# Tuning a minibinder against a putative bacterial aldolase

The target is a putative 4-hydroxy-4-methyl-2-oxoglutarate aldolase from bacteria, possibly one domain of the full protein. The site combines its N-terminal segment with neighboring loops, strands and helices, and a 70-residue minibinder meets it mainly through two helices.

Target sequence: MITPNKTAEILGKFPTATIYEAAGKVGDMSPNIRPIVPEKSLSGIAYTVKIFPNDTKAVILALEEAPKGSVLVIDAGGTNRSAVWGGSSSLVSSIRGIAGCVTNGSVRDVRELIKIGIPVYAAGISPRGTLKNHEGWSKKTISVGGVSISTGDYIIADEDGVLVVEASMGIKLCELAEKQFEAEHLREKRIKMGETLSTILGIEKSGN

Starting binder: MKKEKLTKAMKKNVVLYTAFQVDEQGLDYEEALEMGKEILEESYGVEPMDEEFKEMLKERLKEQEEERKR

Co-folded model of the target and the binder:
Amino acid sequence: MITPNKTAEILGKFPTATIYEAAGKVGDMSPNIRPIVPEKSLSGIAYTVKIFPNDTKAVILALEEAPKGSVLVIDAGGTNRSAVWGGSSSLVSSIRGIAGCVTNGSVRDVRELIKIGIPVYAAGISPRGTLKNHEGWSKKTISVGGVSISTGDYIIADEDGVLVVEASMGIKLCELAEKQFEAEHLREKRIKMGETLSTILGIEKSGN
Amino acid sequence: MKKEKLTKAMKKNVVLYTAFQVDEQGLDYEEALEMGKEILEESYGVEPMDEEFKEMLKERLKEQEEERKR
Repeated sequence: MITPNKTAEILGKFPTATIYEAAGKVGDMSPNIRPIVPEKSLSGIAYTVKIFPNDTKAVILALEEAPKGSVLVIDAGGTNRSAVWGGSSSLVSSIRGIAGCVTNGSVRDVRELIKIGIPVYAAGISPRGTLKNHEGWSKKTISVGGVSISTGDYIIADEDGVLVVEASMGIKLCELAEKQFEAEHLREKRIKMGETLSTILGIEKSGN
Repeated sequence: MKKEKLTKAMKKNVVLYTAFQVDEQGLDYEEALEMGKEILEESYGVEPMDEEFKEMLKERLKEQEEERKR
């Protein structure tokens, strides 16, 4: 038997592009969700948060309740005008074992985020804060980056972006990603030995 | 009310993750209990399951089965 945290750890050994191919070319978030902390990849289990507009009480509650290894996936409600994550959220994450943050909102305190080193993926950067009055919603199915996410899904992210793996596919995808990774390595060897990419991929050339 | 004890909300999180593994790995009830122990420890650093946790797990597994029949 394998735990979800161990599954996430295994998936996190592969590039997001490799997992994307292995998964059947699904799960990729919109490319406007970018890494804010350079050179910090992310793997973990989605803990979904939907905020009330301009109100991050739900994020604070999630930071206190989420299991170790969670990635907080925050639906900011279709706008990136306000920061839904800042230095305090990253500091709490480092203490409590929260793996990182993915949001379609903005974040702030970028120098502090980099210093703390918790991976953060966001749609923008803004100094604007929020209210903290409405509990919002946690563990609901949400949409972020054009992808549906439920709590328990796997989040993998790197310099190429954010990828979502459905909870039910995690273990199977570990096997498929390994096979894809090996196939990509073999392709690299064939290229280095002088085979053309069109030959390797079976692409027909025009007869002109 | 900031206590060291595992809250009901935290137990619910572990129950949810355990229930997913029941379906993905085809676990029987005894295997589900073992999975729940491992997830609980990894998530919050605690090991003992109480009767509340076991009842919550049974309830969630029942709900999950009904969702498949829908």

All structures here are computed rather than measured, as is every verdict on whether a change helps binding, hurts it or leaves it alone. Each step modifies the working design, the best variant so far, and is compared with it. Residues belong to the binder unless marked as the target's.

## The polar rim

Step 1 combines K12E in helix 1 with E42D in helix 2. K12 only grazes target K139, while E42 rests against target T3 and hydrogen-bonds to it. The modelled interface improves, and both changes are kept. E12 forms a salt bridge with target K139, and D42 lightly brushes target T3, N5 and K68. Replacing like charges with opposite ones is a plausible reason, but neither change is tested alone.

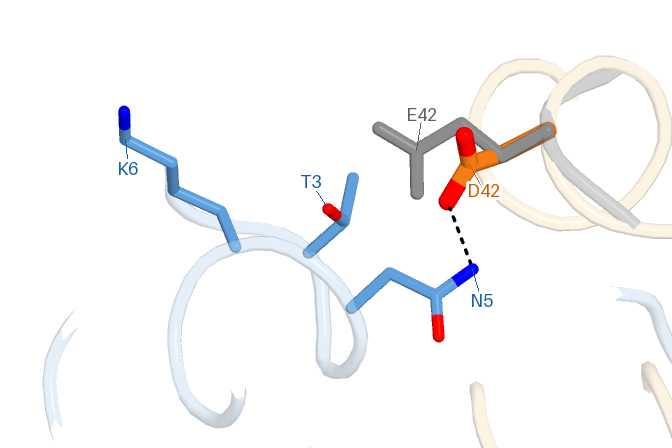
E42D beside target T3, N5 and K6, with the old side chain in gray, the new one in orange and target residues in blue. Each close-up shows one of several predicted models, with close polar atoms joined by dashes; the text goes by what most predictions agree on, which may be fewer bonds.

## The target's N-terminus and the nearby helix

Step 2 makes Q25L in helix 1, where the glutamine hydrogen-bonds to the backbone of target I2 and lies against target I171. Predicted affinity is lower, so Q25 stays. Leucine still reaches target I171, but its side chain cannot form hydrogen bonds. That probably accounts for the loss, even though Q21 takes up a bond to the same backbone.

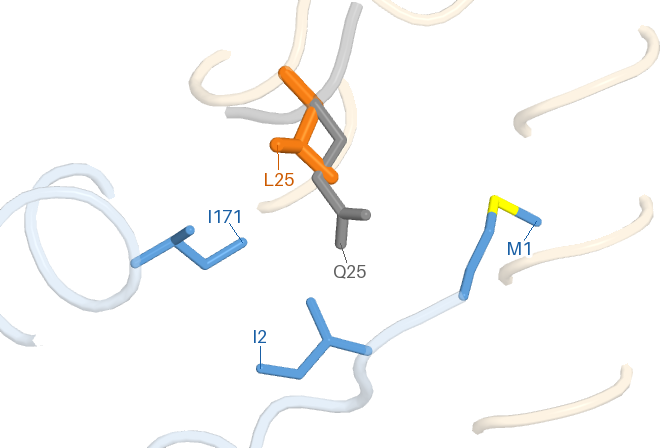
Q25L with target M1, I2 and I171.

In step 3, M35R replaces a helix 2 methionine that nestles against target M1, I2 and T3. The change is expected to hurt and is dropped. Arginine retains only target M1, while L27 and E34 lose their contact with it, and the bond to target I2 passes from Q25 to Q21. A charged group seems poorly suited to this largely nonpolar patch.

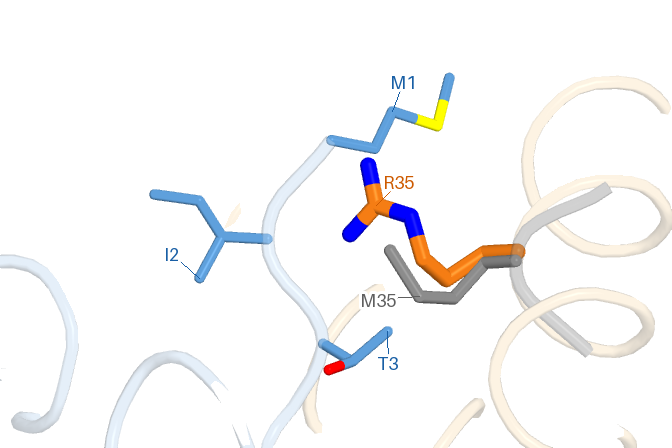
M35R next to target M1, I2 and T3.

Step 4 tries E24W, at a helix 1 position touching target S168 and I171. The modelled interface deteriorates sharply, and E24 remains. The variant cannot be placed reliably on the target, so its contacts are unknown. The indole may be too bulky to sit against this target helix.

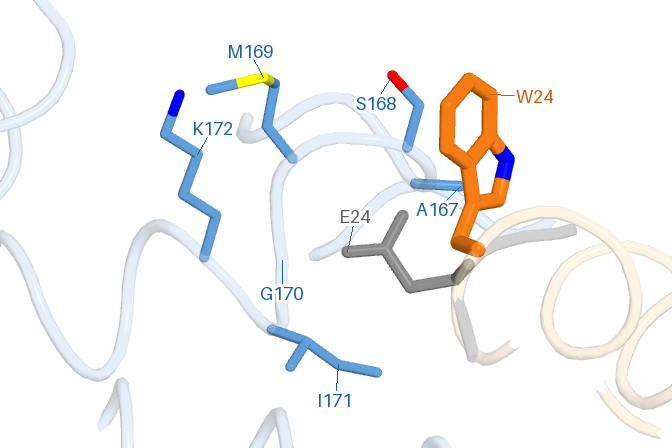
E24W and the target stretch from A167 to K172.

Step 5 pairs L27Y, in the loop between the helices, with E34W in helix 2. Both original residues lean on target M1. Predicted affinity is much lower, and neither change is kept. No dependable binding geometry emerges. Two large rings could crowd the target's terminus, although their effects cannot be separated.

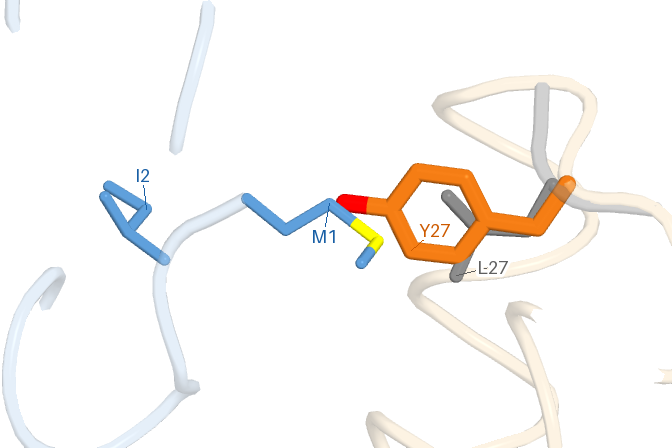
L27Y near target M1 and I2.

Step 6 changes that leucine alone, with L27F at its contact with target M1. The modelled interface deteriorates, so leucine stays. Phenylalanine touches the same methionine, and the contacts do not explain the difference.

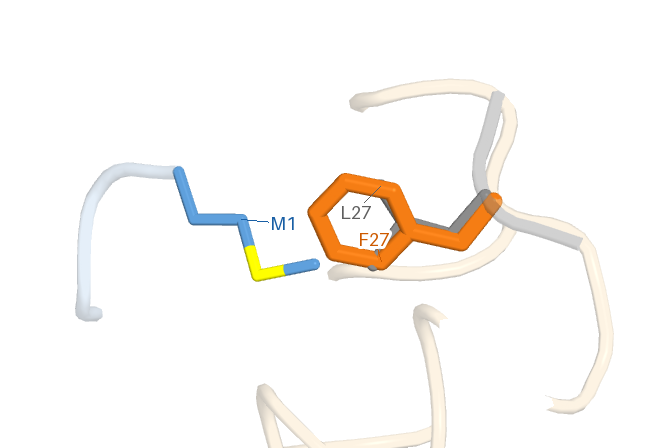
L27F alongside target M1.

## The face of helix 1 and its flanks

Step 7 introduces L16E in helix 1 together with the reversion D42E. L16 skims target T151, and D42 skims target T3, N5 and K68. The pair is expected to hurt considerably and is set aside. E16 has no lasting contact, while E42 keeps the same faint ones. Elsewhere, Y17 loses target G152 and E24 loses its packing against target I171. An unpartnered charge at position 16 may be costly, but the longer acid at 42 could contribute.

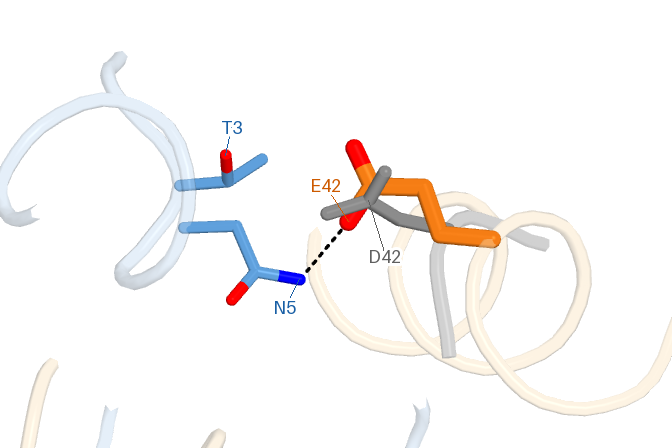
D42E with target T3 and N5.

Step 8 lengthens a helix 1 amide by one carbon through N13Q. The asparagine sits against target P67 and hydrogen-bonds to both target K139 and the backbone of target E65. Predicted affinity is far lower, and N13 is retained. Glutamine keeps the proline contact but makes neither bond, and the E12 salt bridge also disappears. Hydrogen bonds depend on distance and angle, so the extra reach probably misplaces the amide.

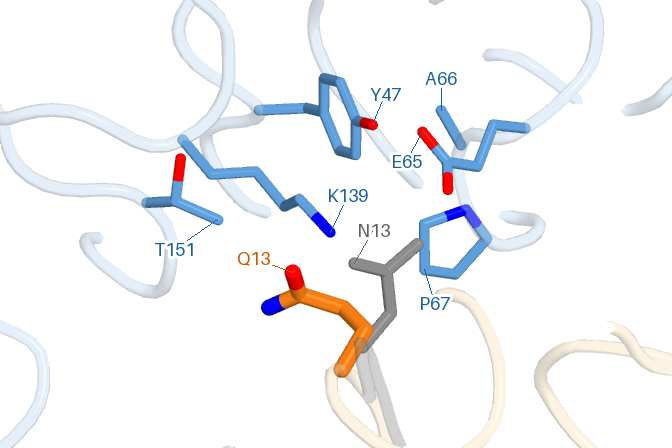
N13Q among target Y47, E65, P67 and K139.

In step 9, Q21F alters the helix 1 residue that rests on target P4. This is expected to hurt badly, and the working design keeps Q21. The model finds no trustworthy arrangement of the complex. Perhaps a rigid ring cannot fit where the flexible, polar glutamine does.

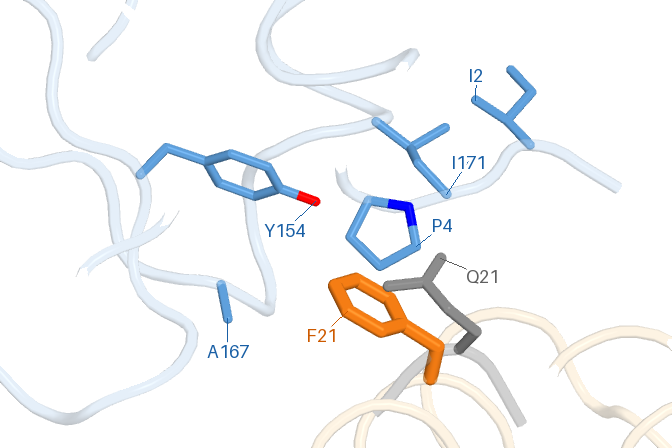
Q21F with target I2, P4, Y154, A167 and I171.

Step 10 shortens two side chains with E12D and D42A. E12 pairs with target K139, and D42 is in marginal contact with target T3, N5 and K68. The modelled interface deteriorates, so both changes are discarded. D12 preserves the salt bridge, while A42 only grazes target K68. Poorer bridge geometry or the missing carboxylate at 42 could be responsible.

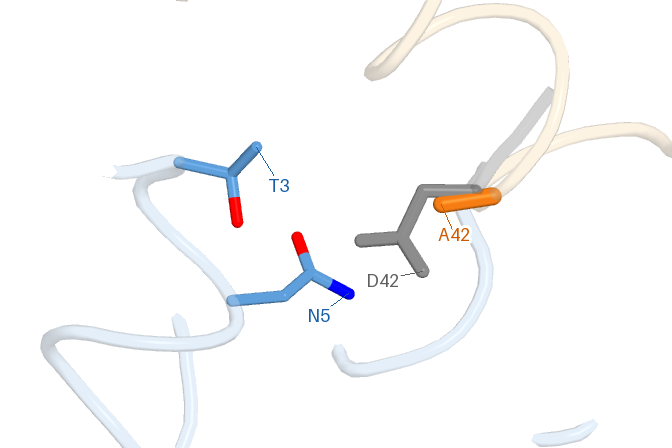
D42A beside target T3 and N5.

## Loops on the binder and the target

Step 11 makes P48E in the loop after helix 2, where the proline has no persistent contact with the target. Predicted affinity is higher, and E48 joins the working design. Glutamate has no steady partner either, so the contacts leave the gain unexplained. An indirect effect of loop flexibility or overall charge is possible.

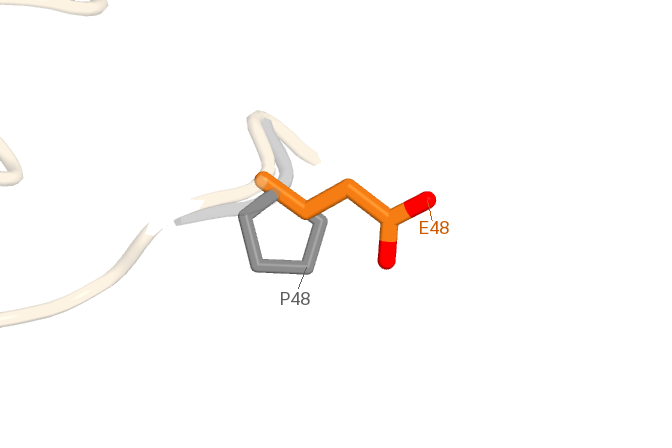
P48E, with no target residue near enough to be drawn.

Step 12 is Y44M in helix 2. The tyrosine covers target A66 and P67 and hydrogen-bonds to the backbone of target E65. The modelled interface deteriorates severely, and Y44 stays. The variant has no reliable placement. Methionine lacks both the flat ring and the hydroxyl, a combination that likely suits this loop.

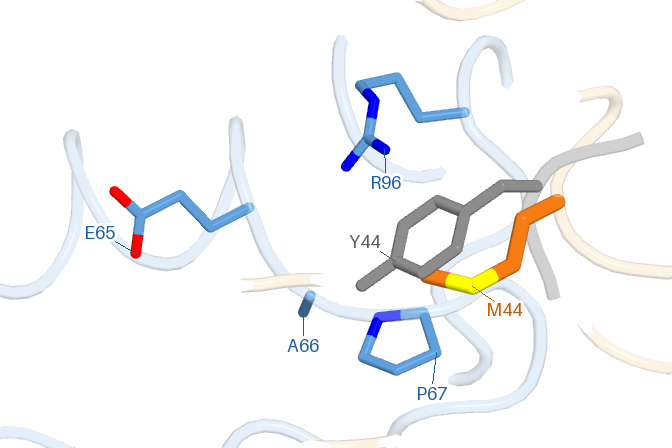
Y44M laid onto the earlier design's pose, with target E65, A66, P67 and R96.

In step 13, N13Y replaces the asparagine that links target E65, P67 and K139. Predicted affinity is much lower, so the change is rejected. The binder's position on the target becomes uncertain. Taken with the glutamine result, this suggests that the site needs a short polar side chain and has little tolerance for longer ones.

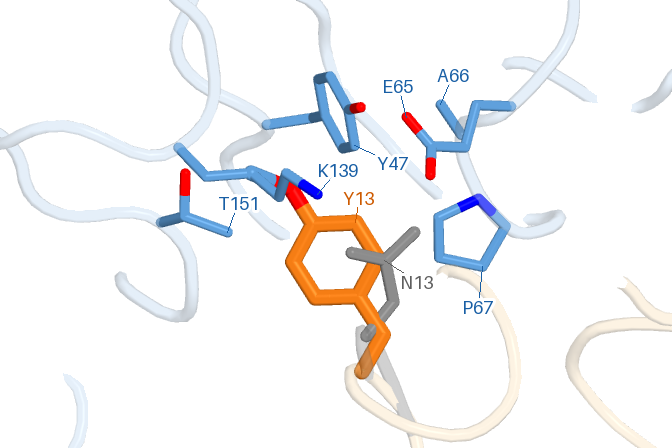
N13Y surrounded by target Y47, E65, P67, K139 and T151.

## Nonpolar contacts along both helices

Step 14 tries M35W, where methionine currently touches target M1 and T3. The change is expected to hurt greatly and is not kept. Tryptophan contacts target M1 and I2, and new interactions appear, including a salt bridge from E4 to target R96. However, Q21 loses target P4, Q25 its bond to target I2, and L27 its contact with target M1. The large ring probably displaces its neighbors, at a cost the added contacts do not repay.

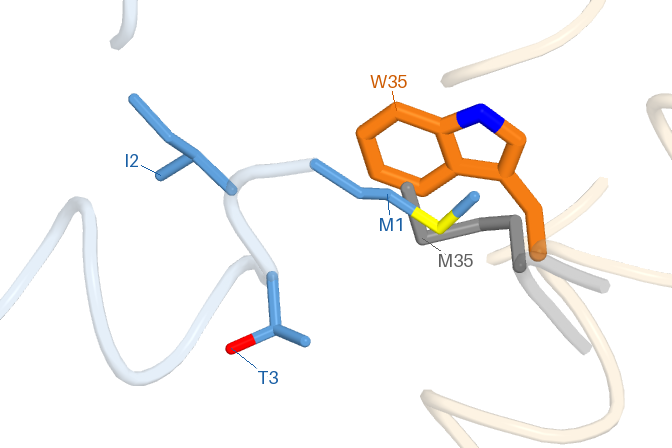
M35W against target M1, I2 and T3.

Step 15 makes I39M at the helix 2 contact with target P4. Predicted affinity is lower, and isoleucine remains. Methionine reaches target T3 as well as P4, but F20 loses target A167 and E24 loses a bond to the backbone of target G170. The longer side chain may shift how the binder sits.

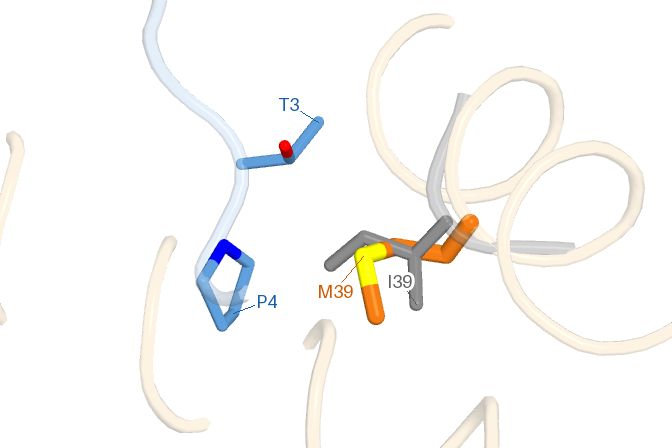
I39M near target T3 and P4.

Step 16 combines L16N with M35I. L16 lies against target T151, and M35 against target M1 and T3. Predicted affinity is essentially unchanged, and the working design stays as it is. N16 has no stable contact, and I35 touches only target M1. Y17 and F20 lose target G152, and E24 its bond to target G170. In exchange, I39 and D42 engage target T3, and E4 pairs with target R96. These shifts may cancel out, suggesting that a neutral amide at 16 and a compact hydrophobe at 35 are tolerated, at least together.

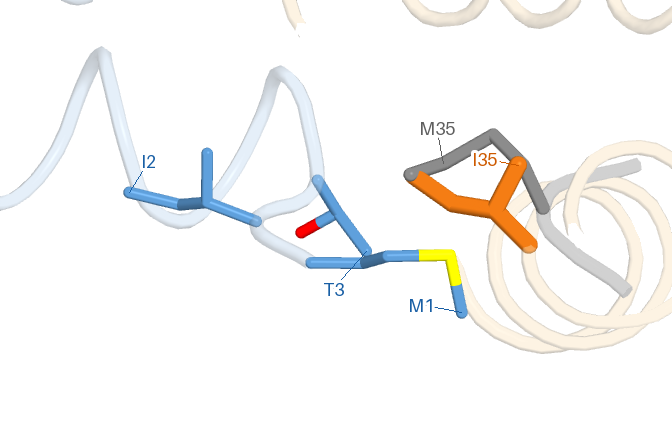
M35I with target M1, I2 and T3.

Step 17 introduces F20I in helix 1, where the ring rests on target G152 and A167. The modelled interface improves, and the change is carried forward. Isoleucine only brushes target T151, G152 and A167, while E24 loses its contacts with target G170 and I171. These sparser contacts do not account for the gain, though a smaller side chain might fit with less strain.

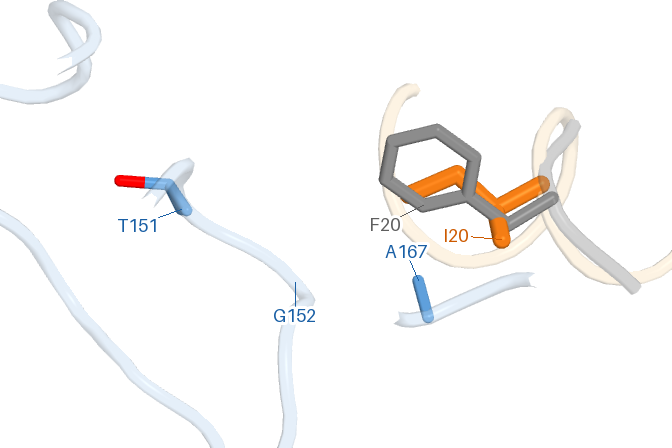
F20I beside target T151, G152 and A167.

## The whole interface

The best design overall carries K12E, F20I, E42D and P48E. Its predicted affinity is much higher than that of the start, and its interface is modelled with confidence.

Final binder: MKKEKLTKAMKENVVLYTAIQVDEQGLDYEEALEMGKEILEDSYGVEEMDEEFKEMLKERLKEQEEERKR

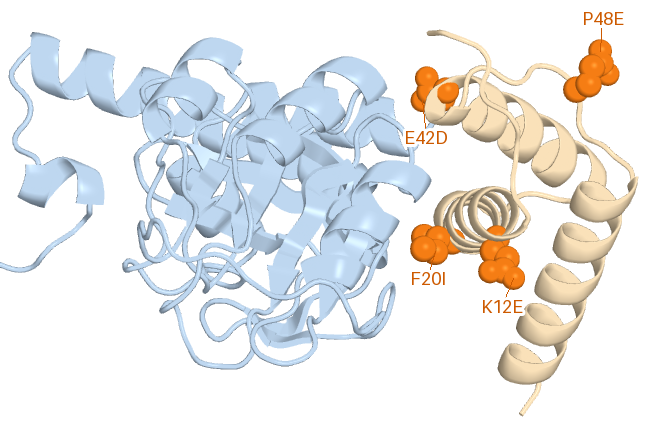
The final complex, with the target in pale blue, the binder in pale orange and side chains that differ from the start as orange spheres.

The predictions favor a binder that holds two patches of this target. At target E65 to P67, they favor the short amide of N13 and the ring and hydroxyl of Y44, both combining packing with backbone hydrogen bonds. Y17 and S43 also contact this region but are never varied. Along the target's N-terminus, they favor glutamines at 21 and 25 and moderately sized nonpolar side chains at 27, 35 and 39.

Around these patches, the preferred residues are isoleucine at 20, glutamate at 48 and, as a pair, E12 facing target K139 with D42 near target N5. The predictions argue against lengthening residue 13, removing the hydrogen-bonding groups at 25 or 44, and placing arginine at 35 or possibly an acid at 16. Most consistently, they disfavor added aromatic bulk: every variant with a new ring at 13, 21, 24, 27 or 35 is expected to bind less well.